# Mutating a nanobody against a plasmid stabilization protein

The target is a plasmid stabilization protein from Flavobacteriales.

Target sequence: MEYKIVVSSRARKHFVKAIDYYADISPAIPAKFIHAIESAYKKLSQNPFFVIRYKNVRAIPLKGFPYLLFFCIDEITFEVKILSIFHTSKRPQRYPK

Starting nanobody, numbered sequentially along the chain: QVQLVESGGGLVQPGGSLRLSCAASGFTFSSEIMIWVRQAPGKGPEWIAYIGKEIILYRDDSTKGRFTISRDNAKNTLYLQMTSLKPEDTALYYCARVGEDGPPFGYRGPGTQVTVSS

Structure prediction before any mutation:
Amino acid sequence: MEYKIVVSSRARKHFVKAIDYYADISPAIPAKFIHAIESAYKKLSQNPFFVIRYKNVRAIPLKGFPYLLFFCIDEITFEVKILSIFHTSKRPQRYPK
Amino acid sequence: QVQLVESGGGLVQPGGSLRLSCAASGFTFSSEIMIWVRQAPGKGPEWIAYIGKEIILYRDDSTKGRFTISRDNAKNTLYLQMTSLKPEDTALYYCARVGEDGPPFGYRGPGTQVTVSS
Repeated sequence: MEYKIVVSSRARKHFVKAIDYYADISPAIPAKFIHAIESAYKKLSQNPFFVIRYKNVRAIPLKGFPYLLFFCIDEITFEVKILSIFHTSKRPQRYPK
Repeated sequence: QVQLVESGGGLVQPGGSLRLSCAASGFTFSSEIMIWVRQAPGKGPEWIAYIGKEIILYRDDSTKGRFTISRDNAKNTLYLQMTSLKPEDTALYYCARVGEDGPPFGYRGPGTQVTVSS
């Protein structure tokens, strides 16, 4: 039915780094960034089967921000595991195996 | 009209627990992103955790597992449950509504003092 979102420690650290960056620019941006994350999680919980980028890793954009959110699906536990975010100008060359 | 009033602070021994509360009024609490922030003497403010509608985000691992942010939208109240308190947790703790203007973490309450000392 719906997938449960599970956030990795790496993804949490990436979110913290992005939030700190945006807070230094303007105190209003972190709220908008968190709303973008919530919107992405809602999409993934309803239908996570976006195109595979590498091995079992998929990605969607964070709407309104220059980041891709990377995740994988665990169909046994019905979970979407949030792996990381990367700025689109810093596209990863390879993902961890 | 917007008010945030923190309570639940005090003097506690190392290893102790406290539950901080933040009573909100004058805005639609359930629709806002809320934050707990602390400021130790002589240091800048340090955010602890954000809580939105669906998301909780903790700043770092050192407070993760010891501190739990939560909200009760029916009571317009934000909480911070603190356990295993350490002297380095001594600070003024305040809540804030995250918004587009105001201090670095939005408009805040006056805060509640937490002092961890033997």

All structures and effects described here are computed predictions, and real binding may differ.

## The CDR2 face and the CDR3 edge

The first round changes the binder's R to L at position 59, in CDR2. The arginine forms a salt bridge with target D20 and a backbone hydrogen bond to target R12. The L59 variant is predicted to lose much of its affinity, so the starting design remains the parent, the one to beat. Leucine rests against target F15 and V16, but the pose shifts and binder I33 and W47 lose contacts. Hydrophobic packing seems a poor substitute for the charge pair.

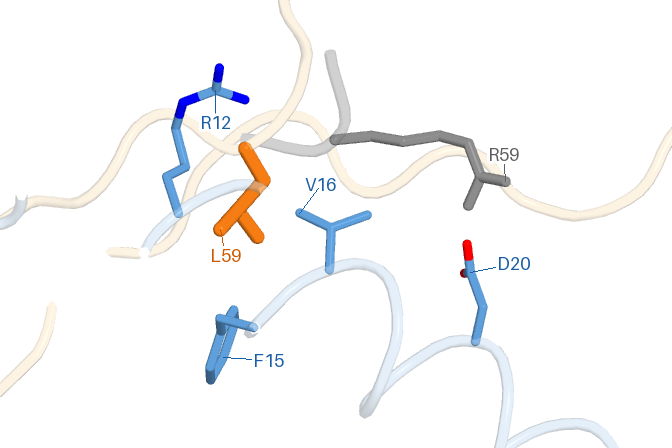
R to L at position 59, with the old side chain gray, the new one orange, and target R12, F15, V16 and D20 blue. Only one of the repeated predictions is pictured each time, with dashes for its possible hydrogen bonds; the text follows the consensus of the predictions, so the two can differ.

Next come E to Y at position 100 and P to Y at position 104, CDR3 sites that only graze target P27. This variant's predicted binding is weaker than the parent's. Binder Y104 and F105 settle against that proline, while Y100 finds no steady partner and E54 stops packing against target E38. The gains at the edge may not repay that loss.

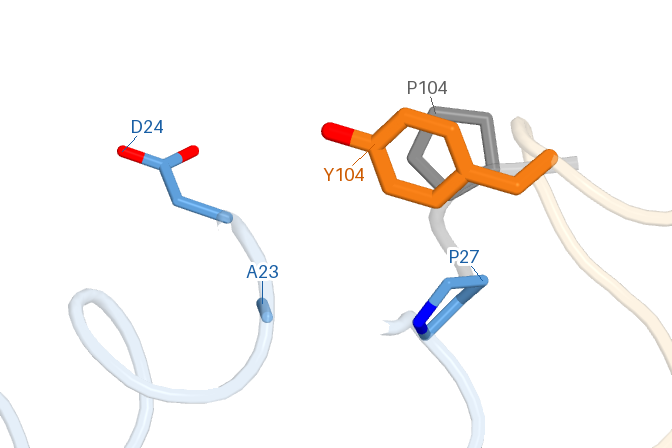
P to Y at position 104, near target A23, D24 and P27.

In CDR2, Y to V at position 50 accompanies L to I at position 57. The tyrosine covers target I19, P30 and I34, and the leucine meets target F15, V16 and I19. Modelled binding strength shrinks sharply. No reliable pose emerges; both replacements branch close to the backbone and may fit this hydrophobic patch poorly, but their effects cannot be separated.

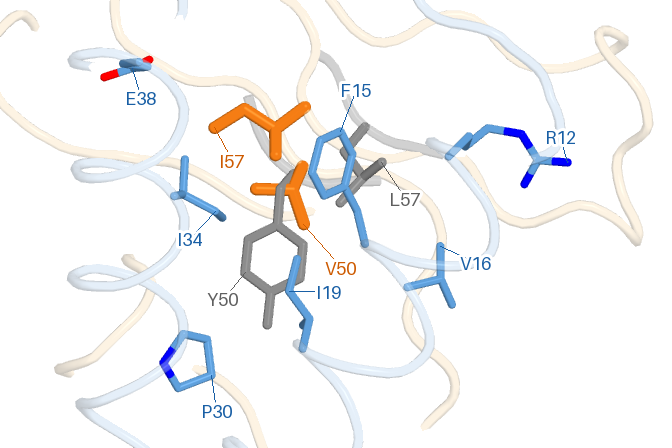
Y to V at position 50 and L to I at position 57, laid onto the parent's pose near target F15, V16, I19, P30 and I34.

The next round pairs E to L at position 54 with E to V at position 100. Binder E54 lies against target E38 and makes a backbone hydrogen bond to it, while binder E100 brushes target P27. This variant is expected to gain affinity, and it becomes the parent. L54 keeps the same contacts, and V100 has no steady partner. The contacts do not explain the gain, though removing a negative charge beside target E38 plausibly helps.

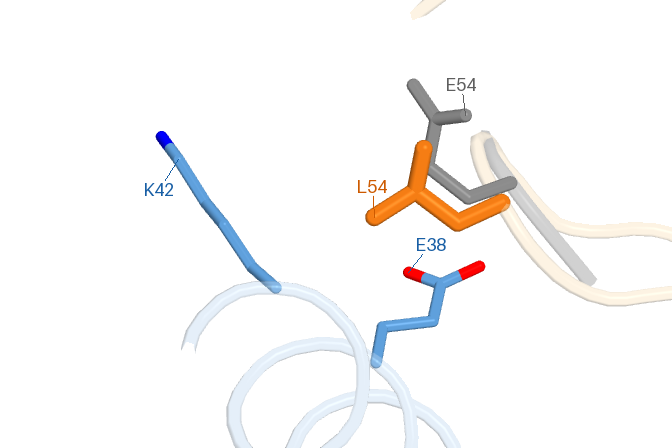
E to L at position 54, beside target E38 and K42.

## Around target I34, E38 and D20

Now I to R at position 33, in CDR1, joins I to Y at position 55, in CDR2. The first isoleucine touches target A31, I34 and H35; the second touches target I37, E38 and Y41, with a backbone hydrogen bond to E38. Computed binding is far weaker than the parent's. The variant cannot be placed with confidence, and either a buried charge or a bulky polar ring could be responsible.

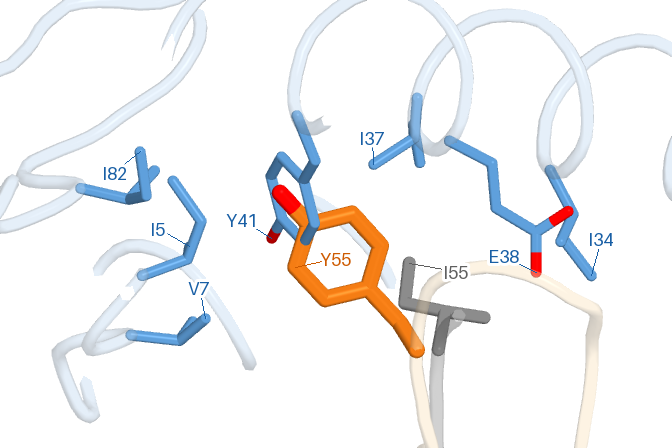
I to Y at position 55, laid onto the parent's pose near target I34, I37, E38 and Y41.

Another round combines I to A at position 33 with K to M at position 53. Binder I33 sits on target A31, I34 and H35, and binder K53 makes a backbone hydrogen bond to target E38. Predicted binding strength falls steeply, leaving no dependable pose. Alanine may be too short to cover the helix, although the lost lysine charge could also matter.

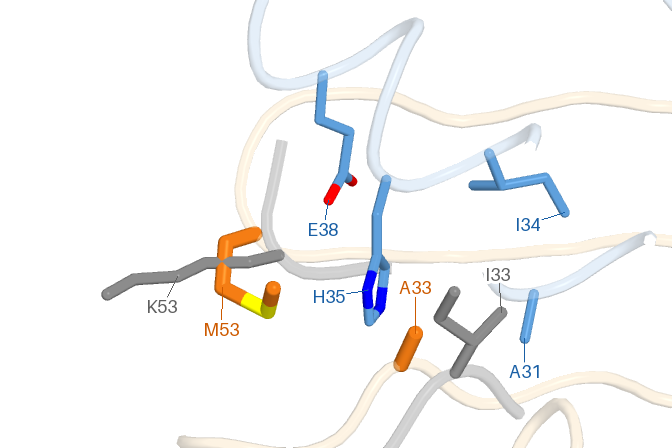
I to A at position 33 and K to M at position 53, with target A31, I34, H35 and E38.

R to Y at position 59 arrives with G to W at position 99. The arginine pairs with target D20, while the CDR3 glycine hardly reaches target P27 and A28. The variant is predicted to lose a great deal of affinity. Its pose is uncertain, so the missing salt bridge and the added bulk are both only suspects.

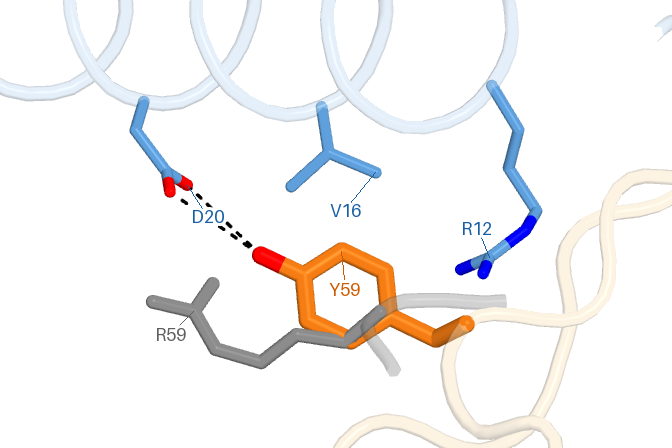
R to Y at position 59, with target R12, V16 and D20.

Next are I to F at position 55 and G to F at position 99. The isoleucine lies along target I37, E38 and Y41, and the glycine skims target P27 and A28. Modelled binding is on par with that of the parent, which stays. F55 meets target I34, I37 and Y41 but loses the backbone bond to E38, and F99 makes only glancing contact. Other changes, including a new backbone bond from binder V98 to target H35, appear to balance the losses.

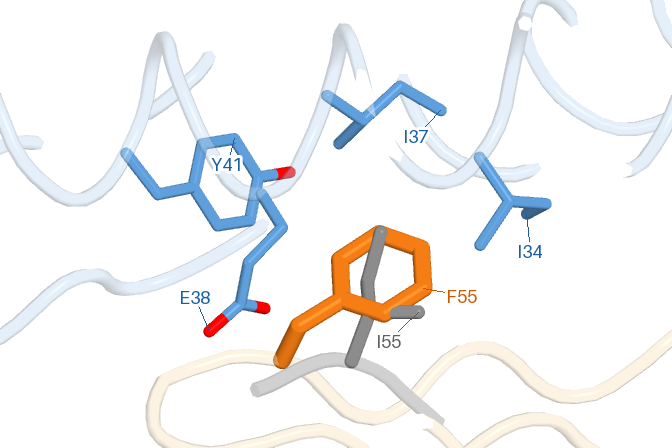
I to F at position 55, among target I34, I37, E38 and Y41.

R to Y at position 59 then appears alone, again replacing the partner of target D20. Computed binding strength drops heavily. The tyrosine touches target V16 and hydrogen bonds to D20, while binder W47 loses its contacts with both. Taken with the leucine result, this suggests that the site needs arginine's positive charge, and that a neutral hydrogen bond is not enough.

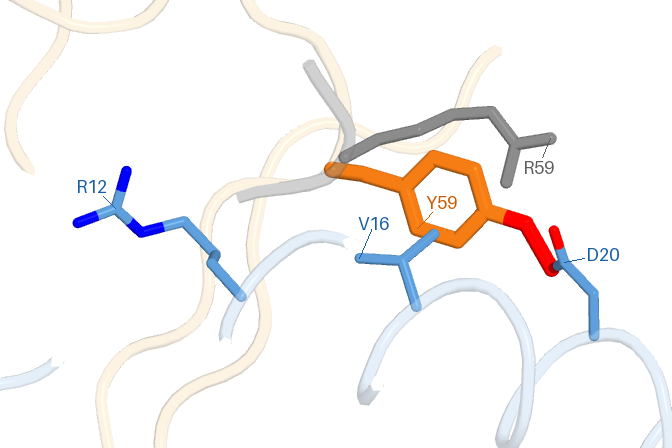
R to Y at position 59, beside target R12, V16 and D20.

The following round makes I to L at position 33 and I to T at position 55. Together these isoleucines cover the target helix from A31 to Y41. The variant is expected to lose much of its affinity. L33 misses target A31, and T55 gains a hydrogen bond to target E38 but gives up I37 and Y41. Binder L57 also leaves target V16, so thinner hydrophobic packing is a likely cause.

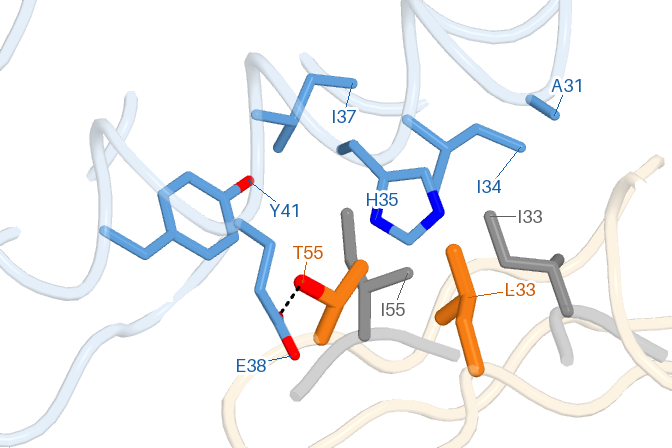
I to L at position 33 and I to T at position 55, with target A31, I34, H35, I37, E38 and Y41.

I to E at position 55 comes with V to L at position 98. The isoleucine contacts target I37, E38 and Y41, and the valine contacts target P30 and A31. Predicted binding is far weaker than the parent's. E55 hydrogen bonds to target Y41 but loses I37, while L98 adds target I34. Placing a negative charge against target E38 is the likelier problem, though this round does not isolate it.

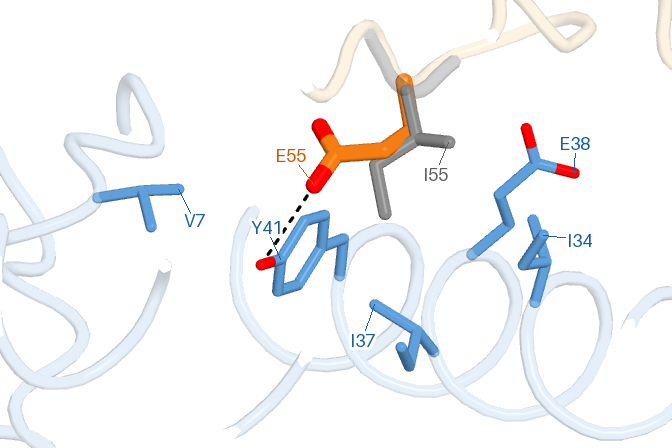
I to E at position 55, near target V7, I34, I37, E38 and Y41.

Then come I to P at position 33 and K to G at position 53, replacing the residue over target A31, I34 and H35 and a backbone partner of target E38. Modelled binding strength shrinks greatly. G53 keeps the backbone bond, but P33 has no steady contact, and binder L57 and R59 lose their hold on target R12. Lost packing or altered loop geometry may be unsettling the wider interface.

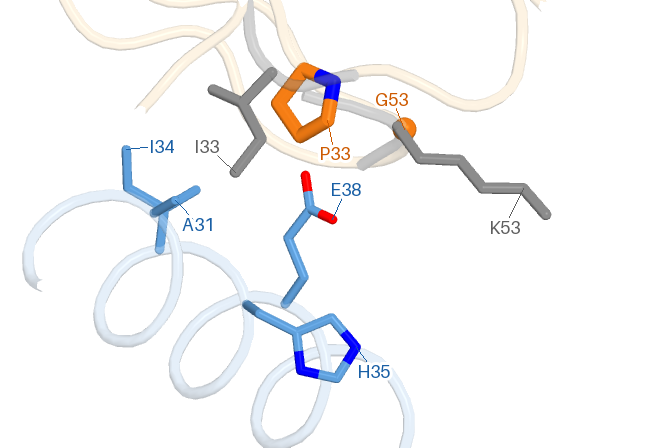
I to P at position 33 and K to G at position 53, with target A31, I34, H35 and E38.

The next pair is I to L at position 55 and Y to F at position 58. The isoleucine rests on target I37, E38 and Y41, and the tyrosine makes a backbone hydrogen bond to target R12. This variant is predicted to gain affinity, and both mutations are carried forward. L55 keeps the old contacts and adds target I34, while F58 retains the backbone bond. Leucine may fit the helix more closely, although either mutation could contribute.

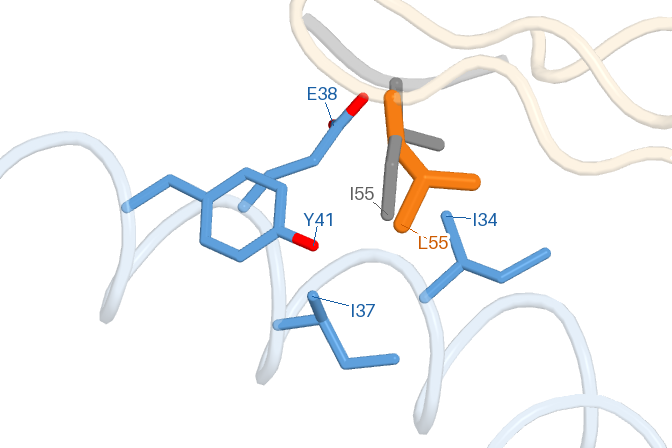
I to L at position 55, among target I34, I37, E38 and Y41.

## Along the helix from target P30 to H35

Y to N at position 50 replaces a ring that touches target I19 and I34. Computed binding is level with the parent's, and the mutation is not kept. N50 holds only target I34; elsewhere, binder D61 gains a salt bridge to target K13 and binder W47 loses its hydrogen bond to target D20. The ring seems dispensable, so its removal alone probably does not explain the earlier result with valine.

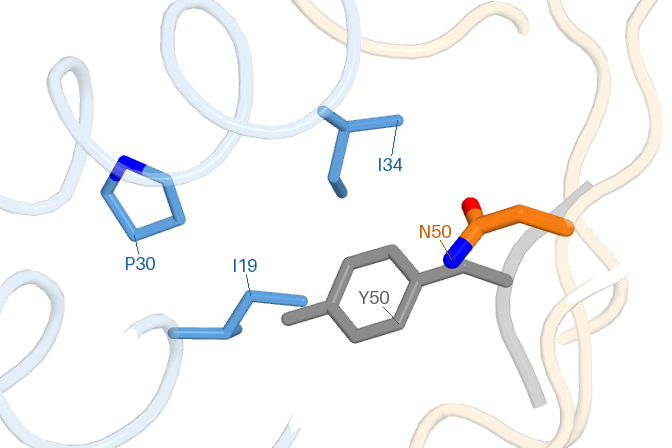
Y to N at position 50, with target I19, P30 and I34.

G to S at position 99 alters the glycine that skims target P27 and A28. Predicted binding strength grows, making this the new parent. Serine itself scarcely reaches target A31, but neighbouring V100 now lies against target K32 and H35, while binder W47 loses its hydrogen bond to target D20. The benefit may be indirect, arising from a change in how CDR3 sits.

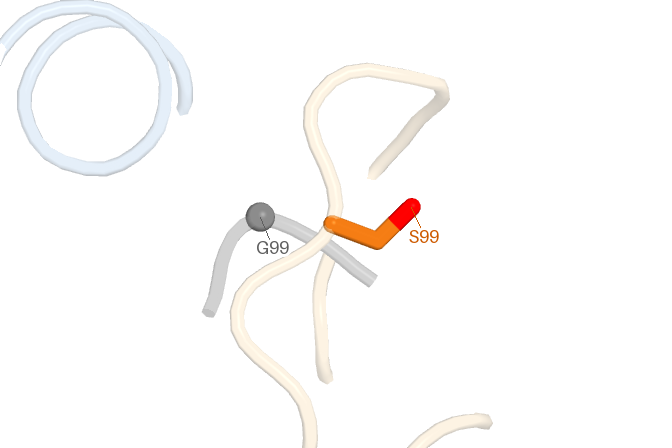
G to S at position 99, with the earlier binder laid onto the variant's pose.

I to Y at position 33 changes a residue that now contacts target I34, H35 and E38. The Y33 variant is expected to lose affinity. Tyrosine keeps target H35 and E38 but leaves I34, and binder L55 picks up target I37. Isoleucine's compact hydrophobic shape apparently suits this spot better than a large ring.

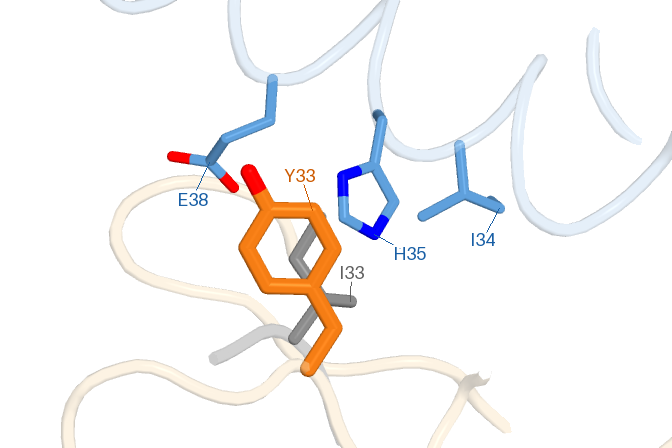
I to Y at position 33, beside target I34, H35 and E38.

I to T at position 33 is paired with Y to W at position 50. Both old residues touch target I34, and the isoleucine also reaches H35 and E38. Modelled binding is far weaker than the parent's. W50 keeps target I34 and binder W47 regains its bond to target D20, but T33 only grazes the helix. Lost packing at position 33 would fit earlier rounds, though tryptophan may share the blame.

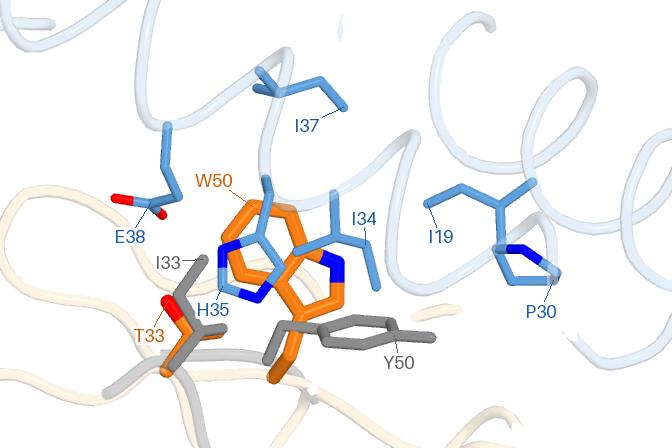
I to T at position 33 and Y to W at position 50, near target I19, I34, H35 and E38.

V to L at position 98 now appears alone. The valine touches target A31 and H35, with a backbone hydrogen bond to H35. Predicted binding strength persists, and the parent stays. Leucine adds target I34, but the backbone bond disappears and binder L55 loses that same I34, seemingly an even trade. This also points toward E55 as the trouble in the earlier pairing.

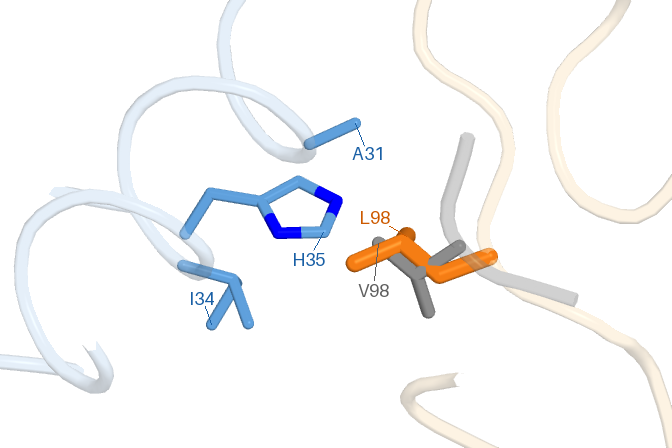
V to L at position 98, with target A31, I34 and H35.

V to E at position 100 restores the starting residue where valine now meets target K32 and H35. The variant is expected to keep the parent's affinity, and is not adopted. Glutamate holds both contacts and adds a hydrogen bond to target H35, with no clear benefit. That tolerance hints that L54 drove the earlier paired gain, although the CDR3 contacts have since changed.

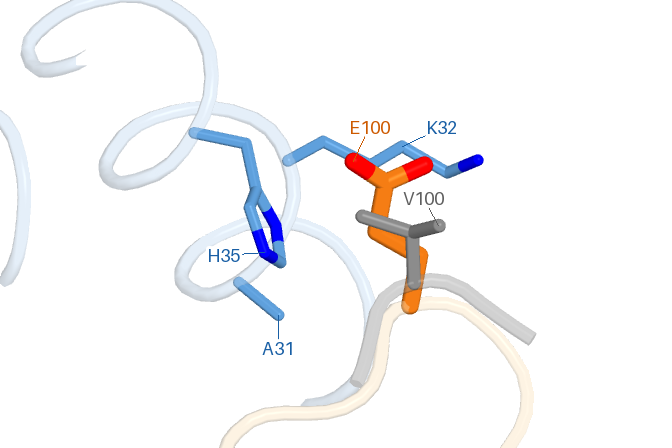
V to E at position 100, near target A31, K32 and H35.

## The whole interface

The best design carries E to L at position 54, I to L at position 55, Y to F at position 58, G to S at position 99 and E to V at position 100. It is predicted to bind far better than the start, with a confidently modelled interface.

Final sequence: QVQLVESGGGLVQPGGSLRLSCAASGFTFSSEIMIWVRQAPGKGPEWIAYIGKLLILFRDDSTKGRFTISRDNAKNTLYLQMTSLKPEDTALYYCARVSVDGPPFGYRGPGTQVTVSS

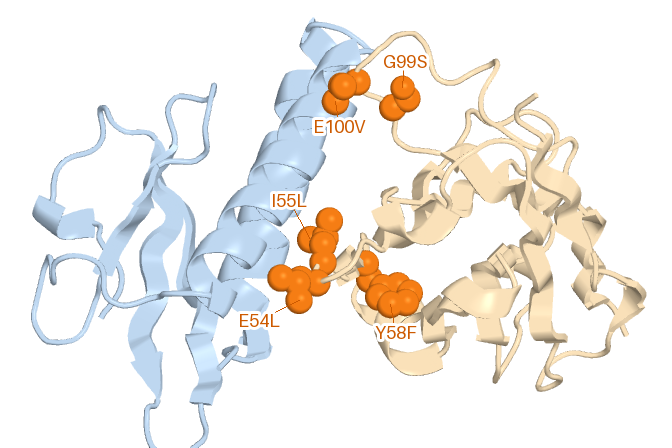
The final complex, with the target pale blue, the binder pale orange and the mutated side chains as orange spheres.

The predictions favor hydrophobic coverage of the target helix from A31 to K42. Binder position 33 prefers isoleucine, since every variant replacing it fares worse, though only tyrosine is tested alone. Leucines suit positions 54 and 55, where the CDR2 backbone hydrogen bonds to target E38. On the neighbouring target helix, binder W47 and L57 supply packing, binder D61 pairs with target R12, and position 59 favors arginine opposite target D20.

In the binder's CDR3, the predictions favor serine over glycine at position 99, and accept valine or leucine at 98 and valine or glutamate at 100. Position 50 tolerates asparagine as well as tyrosine. They argue against a neutral residue at 59, acidic or small polar side chains at 55, and giving up hydrophobic packing on this helix for an extra hydrogen bond.